A binder for this HTH arsR-type domain-containing protein from Bacilli faces a mixed chemical problem: it must cover a largely helical surface of nonpolar side chains while accommodating the charged groups among them. The starting point is a helical minibinder of 75 residues. All structures and binding effects here are computed estimates, which only experiment could confirm.

Target sequence: MTTPALHQIKTEFDSVQPFLLAVGDEKRQAIIIALLHDTSGHGLRVGDLTATTRLSRPAVSHHLKLLKEAGIVAIRAEGTKNYYVLANIQPALQNLRSLADDMLTFLSTKENAQ

Starting binder: SEELIEEYQEVVKEALDVAIKAKNKEAQNFFKALEFAAVLIPYVGDDELLEILMKVIKALKKELEEEIEEEEEEN

Predicted starting complex, target first:
């Protein structure tokens, strides 16, 4: 294991970790799935999500805040109404891609050296 | 594709079982998050990412299996 490769992998893991933690919770996963299945064209409100996920209104609001902070959901405002949609998650997936590429290269190099 | 997603899900499930046997919490958390990533990655249509992740998961699973074997030999 080379020190530069390990340092870069650790840096990349730190960049990906907020995304992994946000999507690793079962309740947040249920919210994401509901948003993925939304066919309305304008997103879902907290009330729609409480009905779909069977979570309490405070729990849905709390999880939406965390998902928004992690860049996974965004708010689309229409007057006084807030609709939640999936954000553009391509940047988070690119971070995951970079980590995966570097890990695969490192693990393949380690295996061949042994 | 749907076949690639099914293969990915099987691979990550097997790796998660190995991580549990190895008592490696960090690997367990990583694989659980990657298991759910199978929902998000098809949404953006990135089959190449799924293929790369499967290779990483298989390589990490092999490393965990070697850790289990080393612990059994030392005991």
């Amino acid at each position: 294991m080379t020190t530069p490769a390990l340092h870069q992998i650790k840096t990349e893991f730190d960049s990906v970790q907020p995304f992994l933690l946000a999507v690793g919770d079962e309740k947040r996963q249920a919210i994401i799935i509901a948003l993925l299945h939304d066919t309305s064209g304008h997103g879902l409100r907290v009330g729609d999500l409480t009905a779909t996920t069977r979570l309490s209104r405070p729990a849905v609001s709390h999880h939406l805040k965390l998902l928004k902070e992690a860049g996974i959901v965004a708010i689309r405002a229409e007057g006084t109404k807030n609709y939640y949609v999936l954000a553009n998650i391509q940047p988070a997936l690119q971070n995951l891609r970079s980590l995966a590429d570097d890990m695969l290269t490192f693990l393949s190099t380690k295996e061949n050296a042994q | 594709s749907e076949e690639l997603i099914e293969e990915y899900q099987e691979v990550v499930k097997e790796a998660l079982d190995v991580a549990i046997k190895a008592k490696n919490k960090e690997a367990q958390n990583f694989f659980k998050a990657l298991e759910f990533a199978a929902v998000l990655i098809p949404y953006v249509g990135d089959d190449e990412l799924l293929e790369i992740l499967m290779k990483v998961i298989k390589a990490l699973k092999k490393e965990l299996e070697e850790e289990i074997e080393e612990e059994e030999e030392e005991n």

## Round 1

Serine in place of Val56, with tyrosine in place of Leu60, is predicted to leave the binder holding the target far less tightly. On the binder's third helix, the original pair covers target Ala100, Met103, Leu104 and Leu107. The variant cannot be placed reliably, but a small hydroxyl group and a bulky ring may together fit this nonpolar stretch poorly. The starting binder remains the working design.

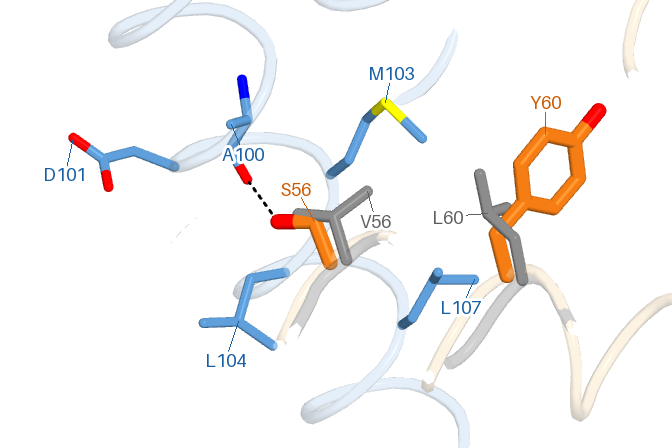
Serine in place of Val56 and tyrosine in place of Leu60 near target Ala100, Met103, Leu104 and Leu107, with old side chains gray, new ones orange and target residues blue. These views use one predicted model apiece and draw its polar contacts as dashes; some don't hold up in repeat predictions, and the text doesn't count them.

## Round 2

Introduced together, aspartate in place of Glu48 and alanine in place of Glu63 roughly conserve predicted affinity. The glutamates form salt bridges with target Arg97 and Lys110, respectively. The shorter aspartate only grazes its partner, alanine makes no lasting contact, and binder Lys62 loses its bridge to target Glu111. These ion pairs may add little because water competes for their charges. Neither swap is kept.

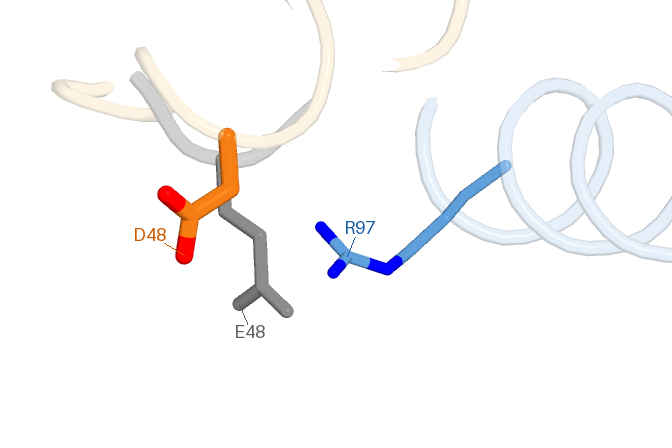
Aspartate in place of Glu48, beside target Arg97.

## Round 3

With threonine in place of Phe36, phenylalanine in place of Leu49 and methionine in place of Glu63, modelled binding is severely impaired. Phe36, on the binder's second helix, lies against target Val23, Gln29, Ile32 and Ile33, while Leu49 meets target Leu93 and Arg97. Losing the broad ring is a possible cause, though three swaps and an uncertain structure prevent attribution. All are discarded.

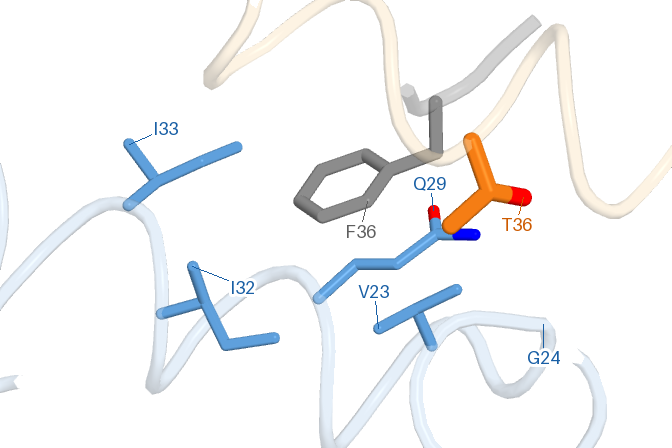
Threonine in place of Phe36, overlaid on the earlier pose near target Val23, Gln29, Ile32 and Ile33.

## Round 4

With methionine in place of Phe36 and histidine in place of Tyr43, the computed interface is much less stable. Histidine retains tyrosine's contacts with target Leu36 and Leu86, whereas methionine loses target Ile33. A flexible chain may fill this patch less well than a flat ring. The working design stands.

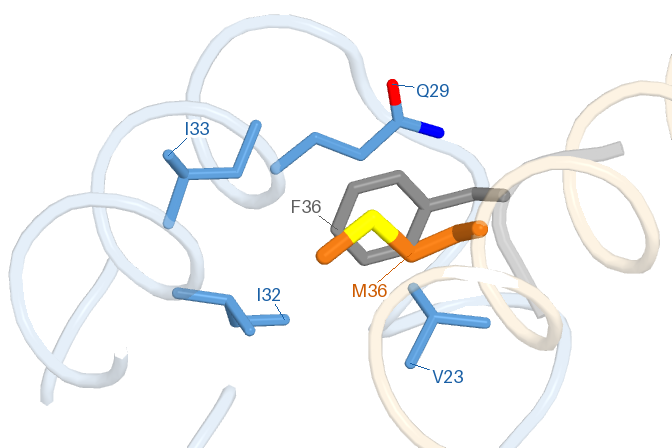
Methionine in place of Phe36, near target Val23, Gln29, Ile32 and Ile33.

## Round 5

Alanine in place of Val12, lysine in place of Ile52 and tyrosine in place of Ala59 are expected to leave binding about as tight. Position 52 trades target Arg97 and Ala100 for Leu104 and a salt bridge with Asp101. Tyrosine adds target Leu104 to alanine's contact with Leu107, and position 12 makes no regular contact. Packing lost at binder Glu48 and Leu60 may offset the gains. None is adopted.

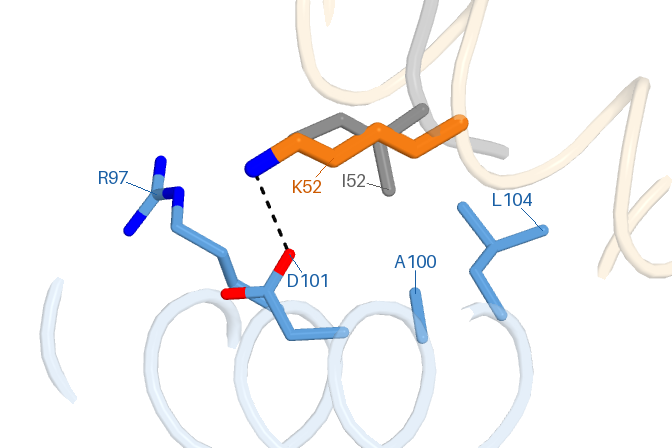
Lysine in place of Ile52, near target Arg97, Ala100, Asp101 and Leu104.

## Round 6

Serine in place of Ala33, histidine in place of Tyr43 and lysine in place of Ala59 give an improved predicted affinity. Serine keeps alanine's contact with target Leu20 and adds a hydrogen bond to its backbone. Where Ala59 meets only target Leu107, lysine also reaches Leu104 and Ser108 and pairs with Glu111. Histidine holds target Leu36 but loses Leu86.

Lysine seems well suited, offering a hydrocarbon stem to the leucines and a positive tip to the glutamate, although no swap can take sole credit. All three enter the working design.

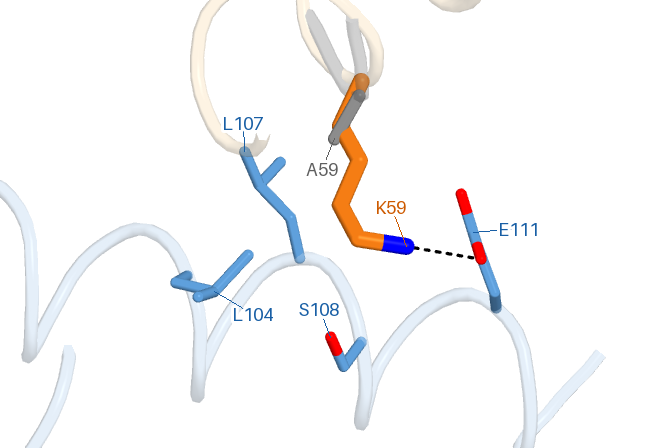
Lysine in place of Ala59, near target Leu104, Leu107, Ser108 and Glu111.

## Round 7

With alanine in place of Val12 and asparagine in place of Glu74, modelled binding is improved. These positions, in the binder's first helix and at the end of its third, have no persistent target partner before or after, so contacts do not explain the gain. Both swaps are carried forward.

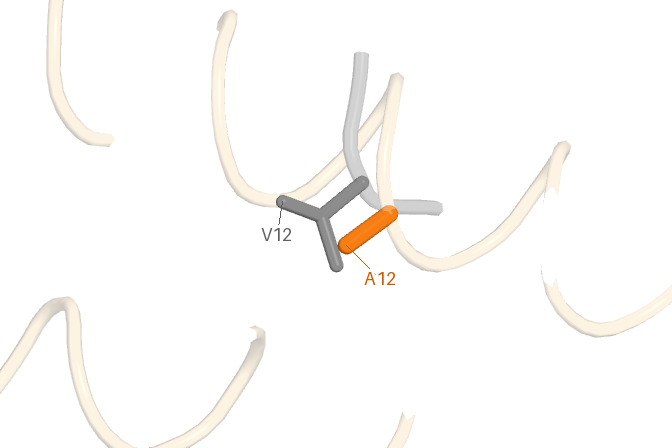
Alanine in place of Val12, with no target residue near enough to draw.

## Round 8

With glutamine in place of Ile57 and leucine in place of Glu63, the computed interface is about as stable as before. Position 57 engages the target in neither form. Leucine gives up the bridge to target Lys110 and just brushes Leu107, while binder Phe36 loses target Val23. The bridge again appears dispensable, and the working design is unchanged.

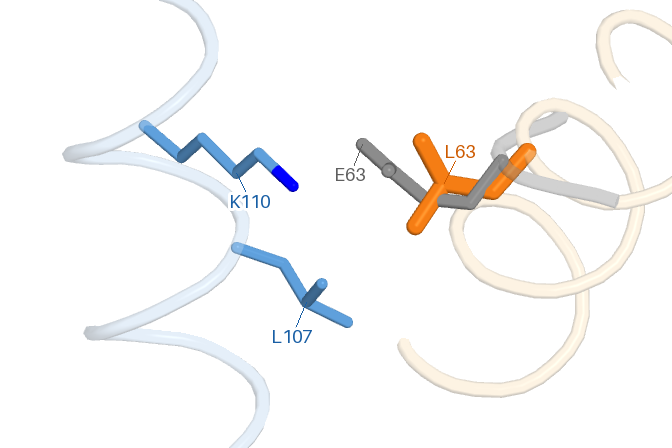
Leucine in place of Glu63, near target Leu107 and Lys110.

## Round 9

Methionine in place of Ile41 and phenylalanine in place of Leu49 are predicted to loosen binding. Methionine loses isoleucine's contact with target Leu93. Phenylalanine keeps target Leu93 and Arg97 and adds Leu96. Elsewhere, binder Ile52 gains target Asp101, but binder Leu40 loses target Ile32. The larger ring may disturb neighboring packing even as it touches more residues. Both swaps are dropped.

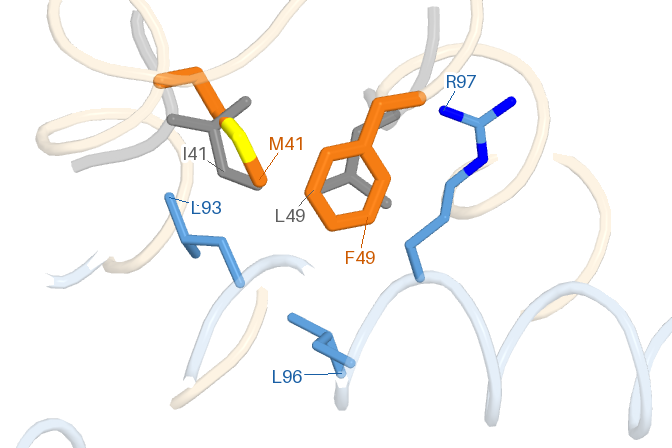
Phenylalanine in place of Leu49 and methionine in place of Ile41, near target Leu93, Leu96 and Arg97.

## Round 10

Leucine in place of both Lys59 and Glu63 gives a predicted affinity that is largely conserved. Their bridges to target Glu111 and Lys110 disappear, leaving Leu59 against target Leu107 and Leu63 scarcely reaching it. Binder Lys62 now pairs with target Glu111, which may compensate. The working design keeps its charged residues.

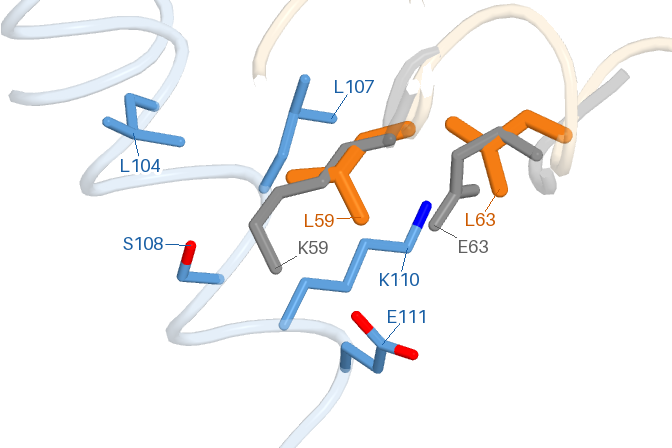
Leucine in place of Lys59 and Glu63, near target Leu104, Leu107, Lys110 and Glu111.

## Round 11

With leucine in place of both Phe36 and His43, modelled binding is greatly impaired. The original rings meet the target's Ile32 patch and Leu36, respectively, and the variant yields no trustworthy arrangement. Leucine is nonpolar, so hydrophobicity alone seems insufficient at this pair of positions, and shape probably matters too. Neither swap is retained.

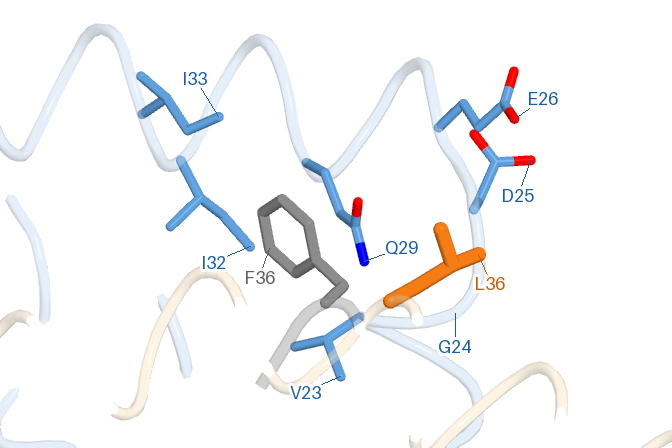
Leucine in place of Phe36, near target Val23, Gln29, Ile32 and Ile33.

## Round 12

With asparagine in place of Asp46 and glutamine in place of Ile52, the computed interface is far less stable. Neutralizing Asp46, in a binder loop, removes a salt bridge to target Arg97. Position 52 leaves target Ala100 for Leu104 and a hydrogen bond with Asp101, and binder Phe30, Phe36 and Leu60 all lose some packing. Since lysine at 52 is tolerated in round 5, polarity there is an incomplete explanation, and the loop's charge may matter. The swaps are set aside.

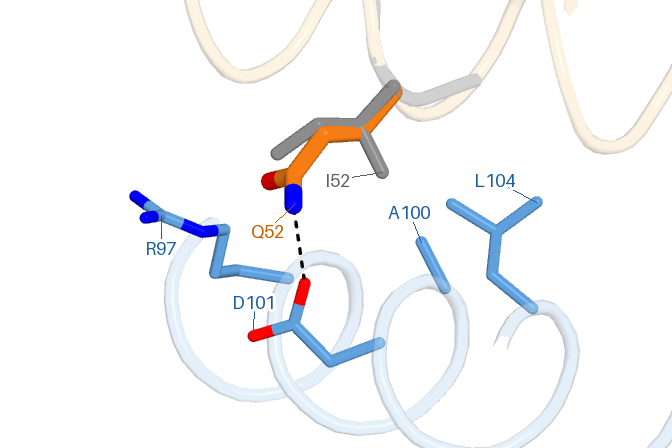
Glutamine in place of Ile52, near target Arg97, Ala100, Asp101 and Leu104.

## Round 13

Methionine in place of Phe36 and valine in place of Leu60 are expected to leave the binder much more weakly bound. Methionine keeps target Val23 and Gln29 but loses Ile32 and Ile33, while the shorter valine only skims target Met103 and Leu107. Thinner packing on two nonpolar patches plausibly accounts for the decline. The working design stands.

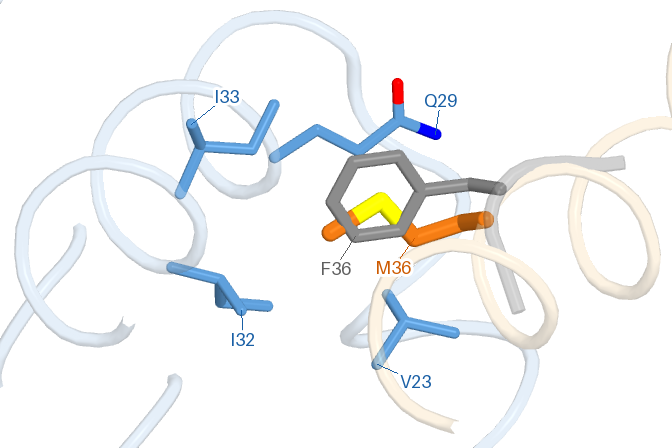
Methionine in place of Phe36, beside target Val23, Gln29, Ile32 and Ile33.

## Round 14

Introduced together, arginine in place of Phe36 and isoleucine in place of Val56 badly compromise predicted affinity. The new contacts cannot be assigned with confidence. Arginine would bring a charge to the mostly nonpolar patch around target Ile32, and isoleucine might crowd valine's space among target Ala100, Met103 and Leu104. Both are rejected.

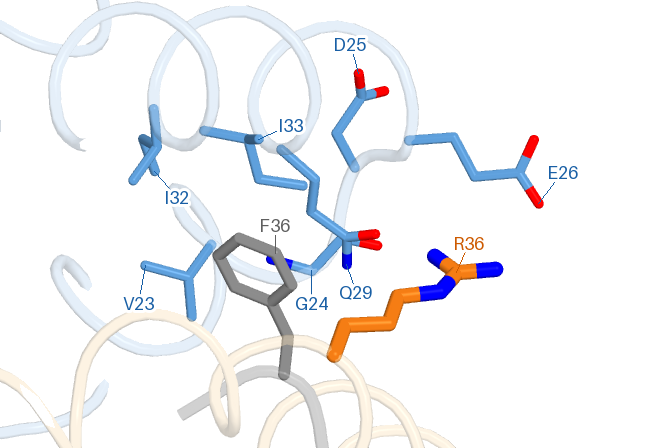
Arginine in place of Phe36, overlaid on the earlier pose near target Val23, Gln29, Ile32 and Ile33.

## Round 15

With isoleucine in place of Glu48 and arginine in place of Leu49, modelled binding is sharply impaired. Glu48 pairs with target Arg97, and Leu49 rests against target Leu93 and Arg97. No dependable complex emerges, but removing a negative charge and adding a positive one beside the target's arginine could well cause repulsion. Neither swap goes forward.

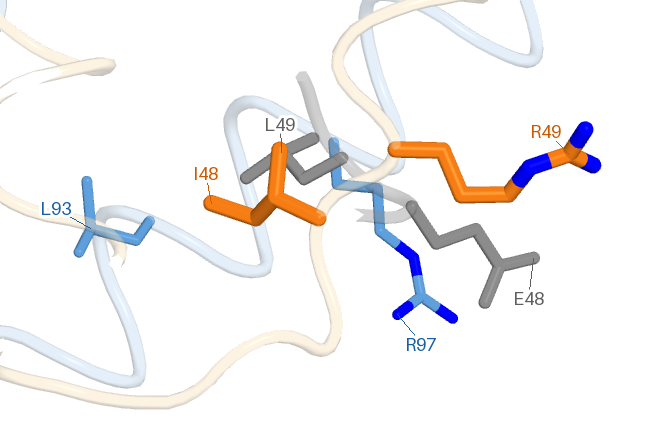
Arginine in place of Leu49 and isoleucine in place of Glu48, near target Leu93 and Arg97.

## Round 16

With histidine in place of Phe30 and glutamate in place of Lys55, the computed interface is roughly as stable as before. Histidine keeps target Phe13 but loses Leu20 and Met103. Binder Leu34 shifts from target Leu96 to Leu20, perhaps filling the gap. Position 55 touches target Leu104 with either charge, suggesting that its hydrocarbon stem makes the contact. The swaps are not adopted.

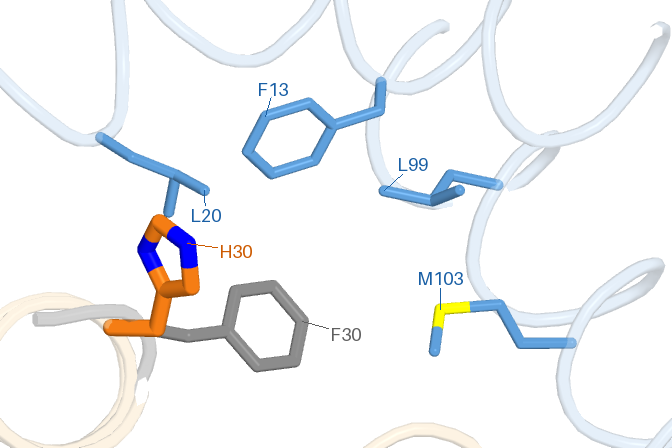
Histidine in place of Phe30, near target Phe13, Leu20 and Met103.

## Round 17

Lysine in place of Glu26 and tyrosine in place of Pro42 are predicted to leave the binder holding the target more tightly. Both sit in the binder's second helix without sustained target contact before or after, and binder Phe36 loses target Val23, so the contacts offer no explanation. Removing proline, which cannot donate a backbone hydrogen bond, might steady the helix, but that swap is not tested alone. Both are kept.

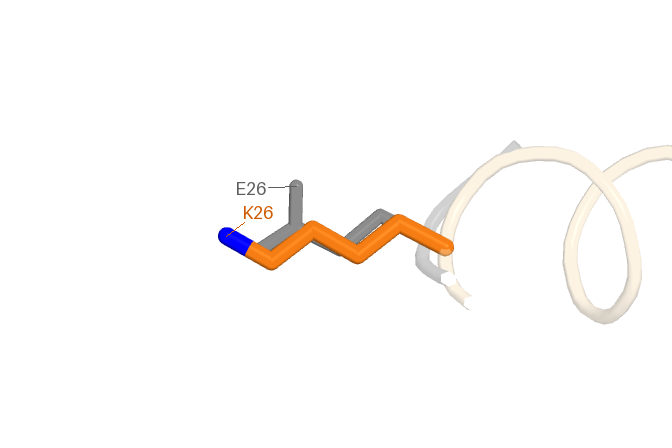
Lysine in place of Glu26, with no target residue close enough to show.

## The resulting design

The best design combines the swaps of rounds 6, 7 and 17, and is predicted to bind far better than the starting binder, with a confidently modelled interface.

Final binder: SEELIEEYQEVAKEALDVAIKAKNKKAQNFFKSLEFAAVLIYHVGDDELLEILMKVIKKLKKELEEEIEEEEENN

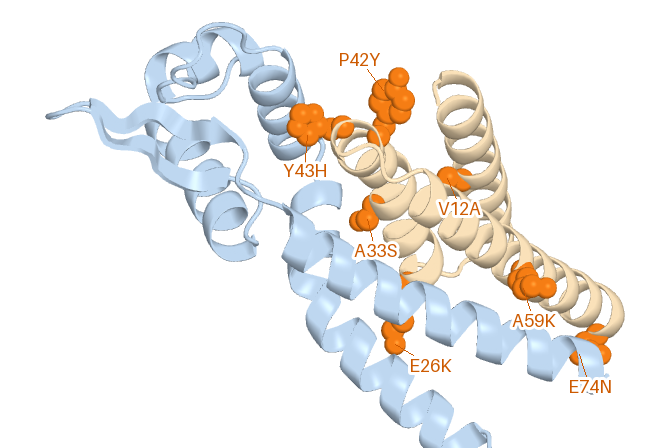
The final complex, with the target pale blue, the binder pale orange and side chains that differ from the start as orange spheres.

The predictions favor a nonpolar face built from two binder helices: Phe36, Leu34, Leu40 and Val44 on one, and Leu49, Ile52, Leu53, Val56 and Leu60 on the other. The case is strongest for phenylalanine at 36, against target Ile32 and Ile33, since every variant lacking it fares far worse, although each carries other swaps. Leucine at 49 and 60 and valine at 56 likewise appear well sized.

Around this core, the favored binder has Ser33 bonding to the backbone of target Leu20, His43 against target Leu36, Lys59 reaching target Glu111, and acidic residues near target Arg97. Binder positions 30, 55 and 63 tolerate some change, and positions outside the interface can bring gains. The predictions argue against replacing the ring at 36, resizing the aliphatic core, or placing positive charge at 36 or 49.